# Shaping a nanobody against TusB/DsrH

Our target is the sulfur relay protein TusB/DsrH from *Pseudoalteromonas*.

Target sequence: MSITVHIFSKPLRYYSNNFNLALIGERDKILLQQDACYDQARFAATFNKNLYMLETCSIARGISPANLVTLIDDLSWVDLLVASDKSITW

Starting nanobody, numbered sequentially along the chain: QVQLQESGGGLVQAGGSLRLSCAASGSTSGFLSLTWYRQAPGKQREWVATMTGRGRTHYASSVEGRFTLSRDNAKNTVYLQMNSLKPEDTAVYYCNLNTPFDSYWGQGTQVTVSS

Modelled complex:
């Protein structure tokens, strides 16, 4: 079974007209970077598991990980991508 | 399959110290992060501290300066040293290990700080 990593850089509302939740499989992973990190609570409420936030984005914005969001460093980000079958940047 | 065992909780007076341990047994496929959370009765689970795969540490503002993460790779264990404990630190503390493939949780260890 294929596992896709989905990369978001903007608040969830930015994608509302072009986004189909059916494209995100149960075992897929959600990676938040840049301004998507400000909206982590909404992403967590929508997807509720497998959510990650990049450490450098957290530091640069002065935000802490929300419940259900895992903080990872940049090398771990690469390890996640390598362990997956493909990635989609939205 | 990895299992996590928290230990080191207990009853302590305000101003005291405890060291929590999160020991991983079994085979791991990597290490993205290890995170401590806590949950007090009637409250939502709260992020406490994270050690990333490269060993960098991050702390919630409520515990920064009082709590310290460390790691013993030979024992496959991450420690949370808790100093200057306050009654508001009373909670069940959970460790969470994330790997590239799976997320693992311990059963929790109770910390009670009396005034």
């Amino acid at each position: 079974m294929s596992i896709t990593v989905h990369i978001f850089s903007k608040p969830l509302r930015y994608y509302s007209n072009n986004f189909n939740l059916a494209l995100i499989g149960e075992r897929d992973k959600i990676l938040l970077q840049q301004d998507a990190c400000y909206d982590q609570a909404r992403f967590a409420a929508t997807f509720n598991k497998n959510l990650y936030m990049l450490e450098t984005c957290s530091i640069a914005r002065g935000i802490s990980p929300a419940n259900l969001v895992t903080l990872i460093d940049d090398l771990s980000w690469v390890d996640l991508l390598v362990a997956s079958d493909k990635s989609i940047t939205w | 399959q990895v299992q996590l065992q928290e230990s080191g909780g207990g009853l302590v007076q305000a101003g005291g110290s405890l060291r929590l341990s999160c020991a991983a047994s079994g085979s791991t496929s990597g290490f993205l992060s290890l995170t401590w959370y806590r949950q007090a009765p009637g409250k939502q689970r709260e992020w406490v501290a994270t050690m990333t795969g490269r060993g960098r540490t991050h702390y919630a503002s409520s515990v920064e300066g009082r709590f310290t993460l460390s790691r013993d790779n030979a024992k496959n264990t991450v420690y949370l040293q808790m100093n200057s404990l306050k009654p508001e630190d009373t909670a069940v503390y959970y460790c969470n290990l994330n790997t590239p493939f799976d997320s693992y949780w311990g059963q929790g260890t109770q910390v009670t700080v009396s005034s």

Every structure and binding effect here is computed rather than measured.

## CDR2 and CDR3

We begin with R56H, in the binder's CDR2. Put simply, this mutation is predicted to make the nanobody stick more tightly. Arginine forms a salt bridge with the target's E55, while histidine hydrogen-bonds to it and still rests against it. A compact ring may suit this spot better than a long, flexible chain. This variant becomes the reference, the best design so far, on which we build.

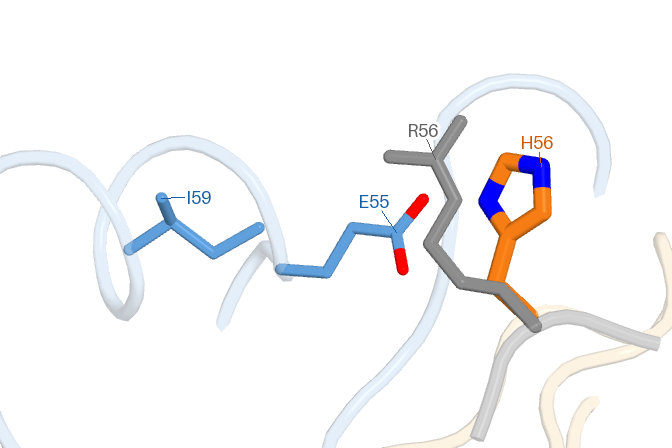
R56H beside target E55 and I59, with the old side chain gray, the new one orange and target residues blue. Dashes in these pictures mark polar contacts in a single prediction; the description keeps to bonds found in a majority of the models.

Next, N98H in CDR3 versus the reference: stronger, by prediction. Asparagine already lies against target Y52 and T70 and hydrogen-bonds to T70. Histidine keeps all that and adds a hydrogen bond to Y52, a plausible source of the gain. We carry it forward.

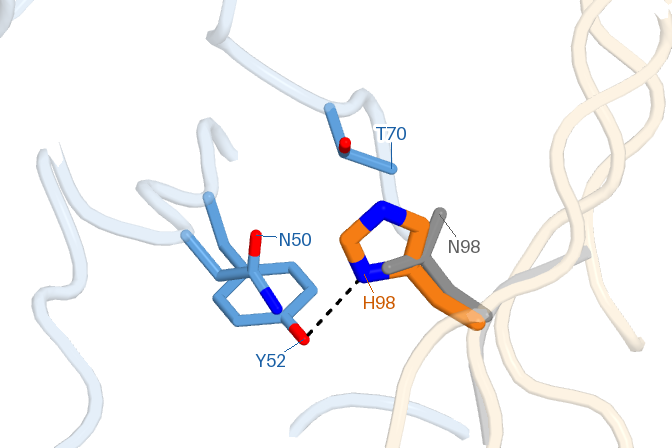
N98H with target N50, Y52 and T70.

With H98Y in place, predicted binding falls sharply. The variant cannot be placed reliably on the target, so its contacts are unknown. Tyrosine may be too large to fit where histidine bonds to target Y52 and T70. Histidine stays.

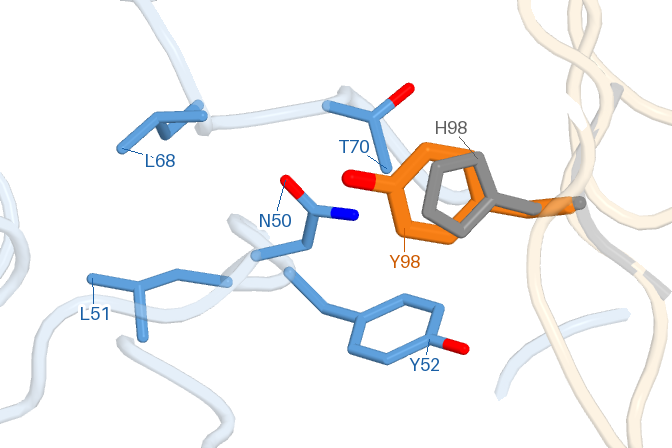
H98Y among target N50, L51, Y52, L68 and T70.

Now R54I, in CDR2: modelled binding holds steady against the reference. The salt bridge to target D74 disappears, but isoleucine keeps the backbone hydrogen bond to D73 and the packing against D73 and L75. The binder's L32 also picks up target L80. The charge appears dispensable, though without a gain we leave the reference alone.

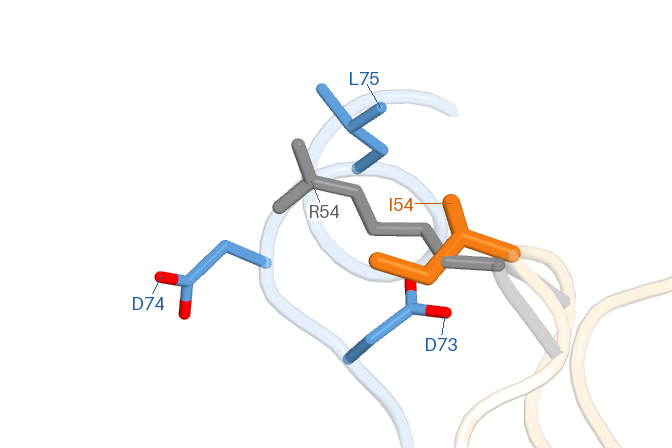
R54I next to target D73, D74 and L75.

The computed verdict on F101S, in CDR3, is affinity-neutral. Phenylalanine leans on target A83, whereas serine only grazes K29. Since removing the ring makes so little difference, that contact is probably peripheral. We keep F101.

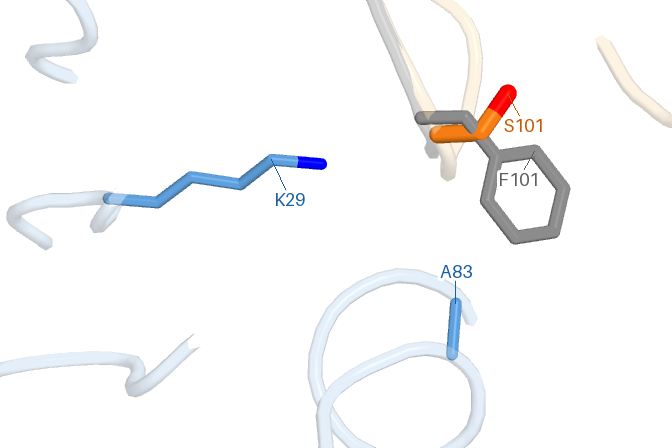
F101S with target K29 and A83.

Once T52I is introduced in CDR2, the nanobody is expected to be a weaker binder. Isoleucine retains the packing against target I72 and D73 and reaches E55 and L71, but it has no hydroxyl to hydrogen-bond with D73. Despite some gains elsewhere, backbone hydrogen bonds from binder G53 to target D73 and binder L32 to target S76 also go. Extra packing seems a poor trade for these polar links, so threonine remains.

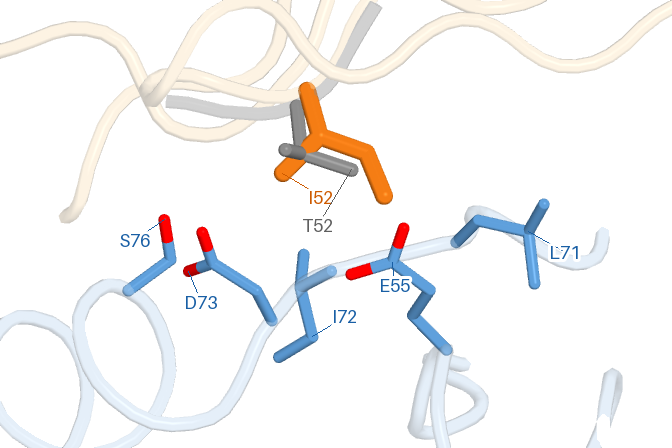
T52I among target E55, L71, I72, D73 and S76.

The next step combines R54F/H56R/H58F, all in CDR2. In plain terms, the predicted grip is far looser. F54 touches target L75 but loses its hold on D73 and D74. R56 returns to its salt bridge with target E55, undoing an earlier gain, while F58 preserves histidine's packing but cannot hydrogen-bond to E55. The binder's S33 and G53 lose hydrogen bonds too. We cannot divide the blame, and we adopt none of these mutations.

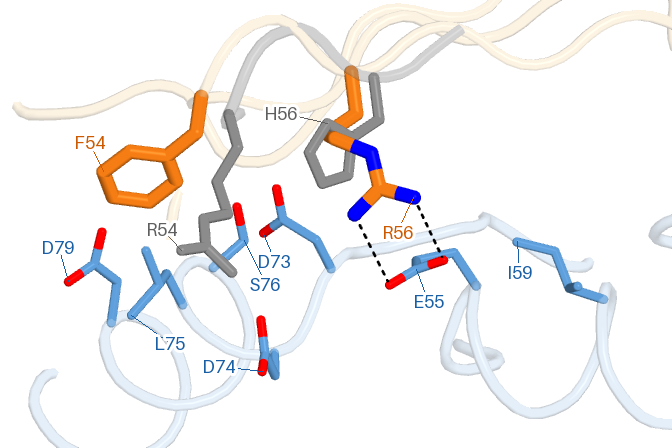
R54F/H56R near target E55, I59, D73, D74 and L75.

H58R alone, compared with the reference, is computed to be much weaker. Histidine hydrogen-bonds to target E55 while nestling against I59 and L71. Arginine yields no trustworthy bound structure, so we can only infer that its long, charged chain fits this partly hydrophobic patch poorly. We retain H58.

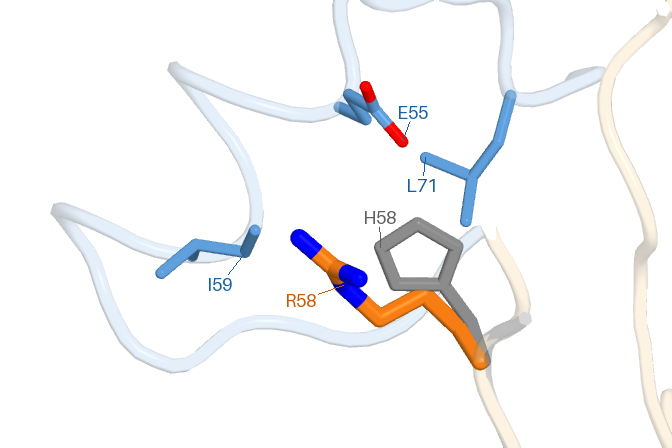
H58R laid onto the earlier design's pose, with target E55, I59 and L71.

## CDR1 and the neighbouring loops

With F31D in CDR1, predicted binding stays level. Both phenylalanine and aspartate merely brush target S76, which may explain why so drastic a chemical change matters so little. The reference is unchanged.

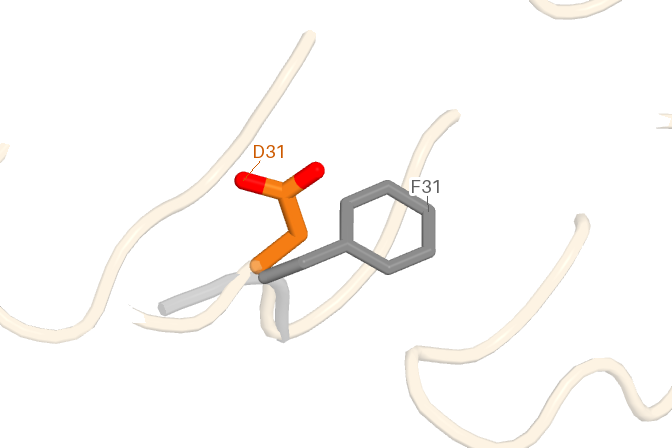
F31D, with no target residue close enough to draw.

Now S33R/T50L/S103R, spread over CDR1, CDR2 and CDR3: modelled binding deteriorates severely. In the reference, S33 hydrogen-bonds to the backbone of target L71, T50 sits against that leucine, and S103 makes no lasting contact. The variant has no dependable binding mode. Crowding around target L71 is plausible, but this step isolates no single cause, and we discard the set.

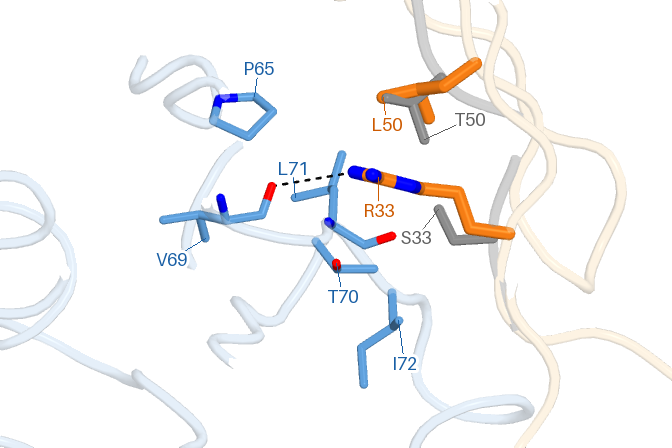
S33R/T50L with target P65, V69, T70, L71 and I72.

For G53A/R54I/P100V, in CDR2 and CDR3, the prediction reads affinity-enhancing. A53 and I54 preserve their backbone hydrogen bonds to target D73, although the D74 salt bridge goes. Where proline meets only target D79, valine also covers L80 and A83 on the same helix. Binder L32 gains contact with target L80 and framework R45 gains a backbone hydrogen bond to target N67, while binder F101 lets go of A83.

Better hydrophobic coverage of the helix is an attractive explanation, but alanine could also help by stiffening CDR2. R54I is neutral on its own, and the other two mutations are not separated. All three enter the reference.

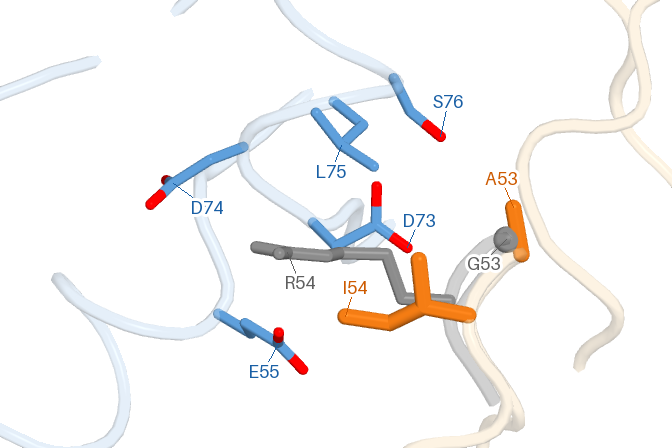
G53A/R54I beside target E55, D73, D74, L75 and S76.

Once we introduce S33F in CDR1, the nanobody is predicted to become a far weaker binder. No convincing complex emerges. Serine's hydrogen bond to the backbone of target L71 requires a close approach, and phenylalanine, lacking the hydroxyl, probably obstructs that approach as well. Serine stays.

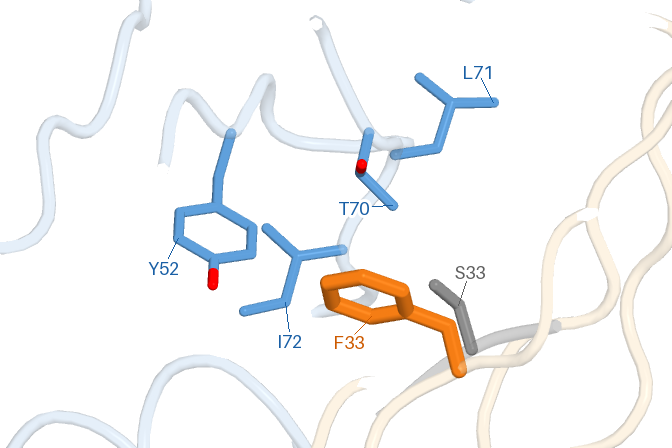
S33F with target Y52, T70, L71 and I72.

Then we try the reversal I54R in CDR2. Simply put, the nanobody is expected to stick about as well as before. The salt bridge to target D74 returns, and the D73 and L75 contacts persist. Exposed salt bridges often bring little benefit because water already stabilizes the separate charges, and that may apply here. We continue with I54.

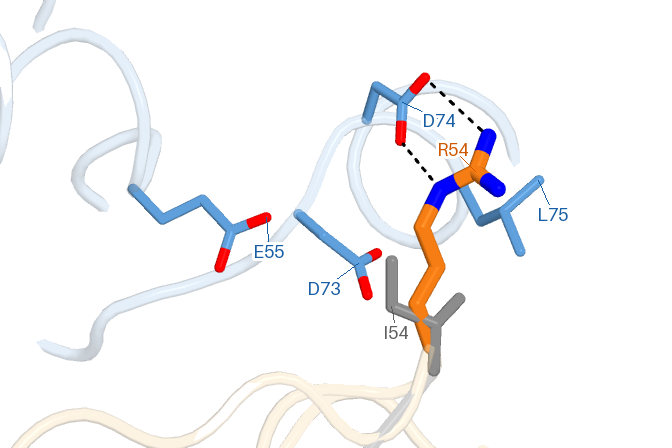
I54R near target E55, D73, D74 and L75.

F31L/H98N/V100I, in CDR1 and CDR3, comes out weaker than the reference in the prediction. L31 still just skims target S76. N98 gives up the hydrogen bond to target Y52, and I100 holds target L80 but loses D79 and A83. Hydrogen bonds from binder S33 and R45 vanish too. Undoing the helpful N98H probably contributes, though its share is unknown. The reference stands.

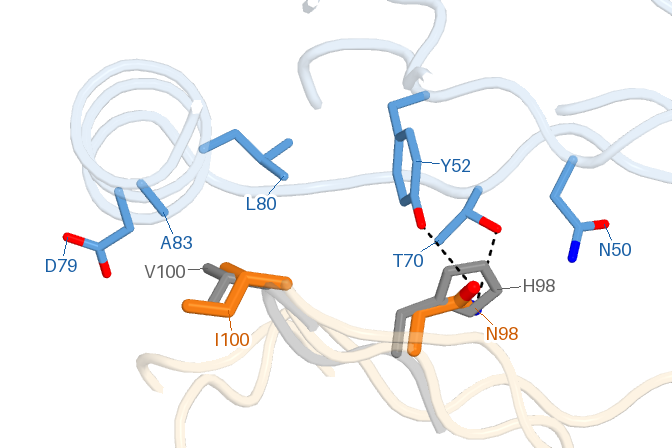
H98N/V100I with target N50, Y52, T70, D79, L80 and A83.

## Along the target from T70 to L75

With T50A in CDR2, computed binding falls. Threonine rests against target L71, while the shorter alanine makes no consistent contact. Binder W105 gains contact with target L68, but binder R45 loses its backbone hydrogen bond to target N67. Position 50 seems to need enough side chain to reach L71, and we keep threonine.

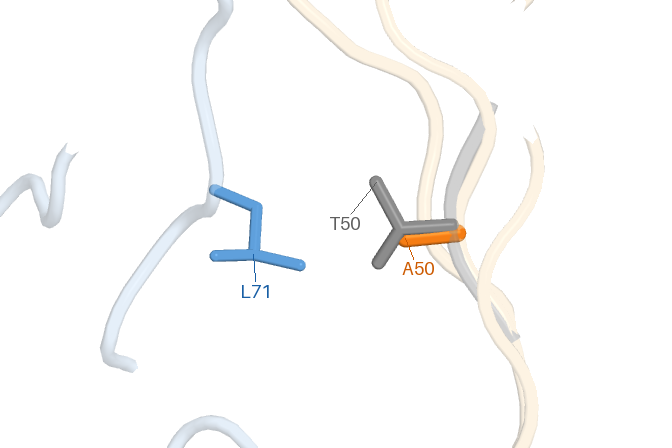
T50A beside target L71.

Now H98F, in CDR3: predicted binding deteriorates greatly relative to the reference. Phenylalanine cannot make histidine's hydrogen bonds to target Y52 and T70, and its complex is too uncertain to interpret. Because tyrosine also fares badly despite its hydroxyl, size and the placement of polar atoms probably both matter. H98 remains.

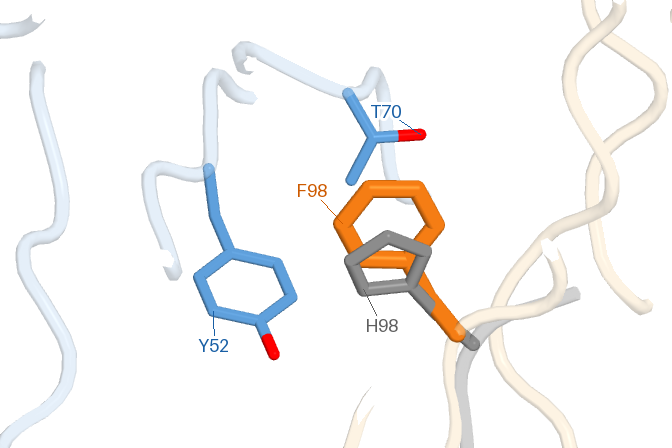
H98F with target Y52 and T70.

We can label I54V, in CDR2, as predicted to be affinity-neutral. Valine reproduces isoleucine's backbone hydrogen bond to target D73 and its packing against D73 and L75, so the extra carbon appears unnecessary. I54 stays in the reference.

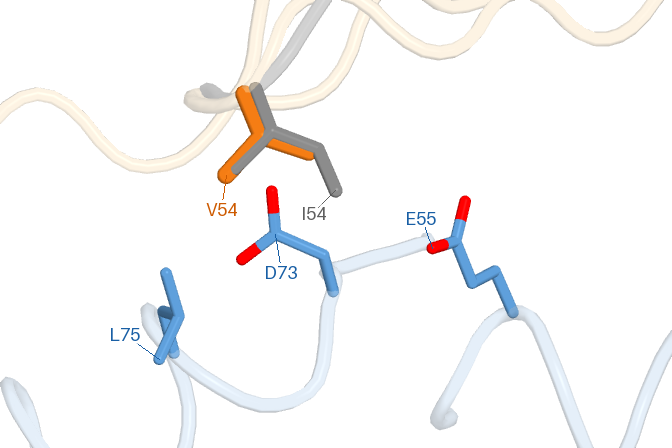
I54V near target E55, D73 and L75.

## The whole interface

The best design overall carries G53A/R54I/R56H/N98H/P100V. It is predicted to bind far better than the starting nanobody, and its interface is modelled with confidence.

Final sequence: QVQLQESGGGLVQAGGSLRLSCAASGSTSGFLSLTWYRQAPGKQREWVATMTAIGHTHYASSVEGRFTLSRDNAKNTVYLQMNSLKPEDTAVYYCNLHTVFDSYWGQGTQVTVSS

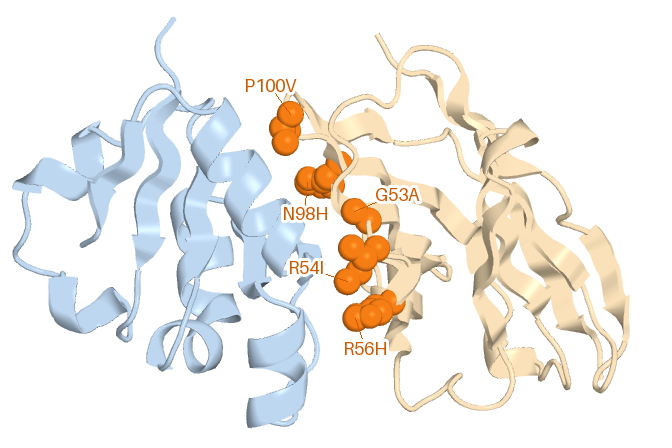
The final complex, with the target pale blue, the binder pale orange and side chains that differ from the start as orange spheres.

So what does this target want? At the centre, the predictions favor compact polar side chains: histidine at binder position 98 against target Y52 and T70, histidines at 56 and 58 around target E55, and threonine at 52 bonding to target D73. Beside target L71, they favor serine at 33 for its hydrogen bond and threonine at 50 for its packing.

Around that centre, the favored design makes hydrophobic contact. Binder L32 and V100 cover the target helix at L80, and framework W47 lies against target S64 and P65, although V100, like A53, is supported only as part of a combination. Binder positions 53 and 54 hold target D73 through backbone hydrogen bonds, with arginine, isoleucine and valine serving about equally at 54. Positions 31 and 101 look tolerant.

The predictions argue against bulk at binder position 33, six-membered aromatic rings at 98, arginine at 58, trimming 50 to alanine, and trading the hydroxyl at 52 for more packing. Overall, they favor close-fitting hydrogen bonds over added size or extra salt bridges.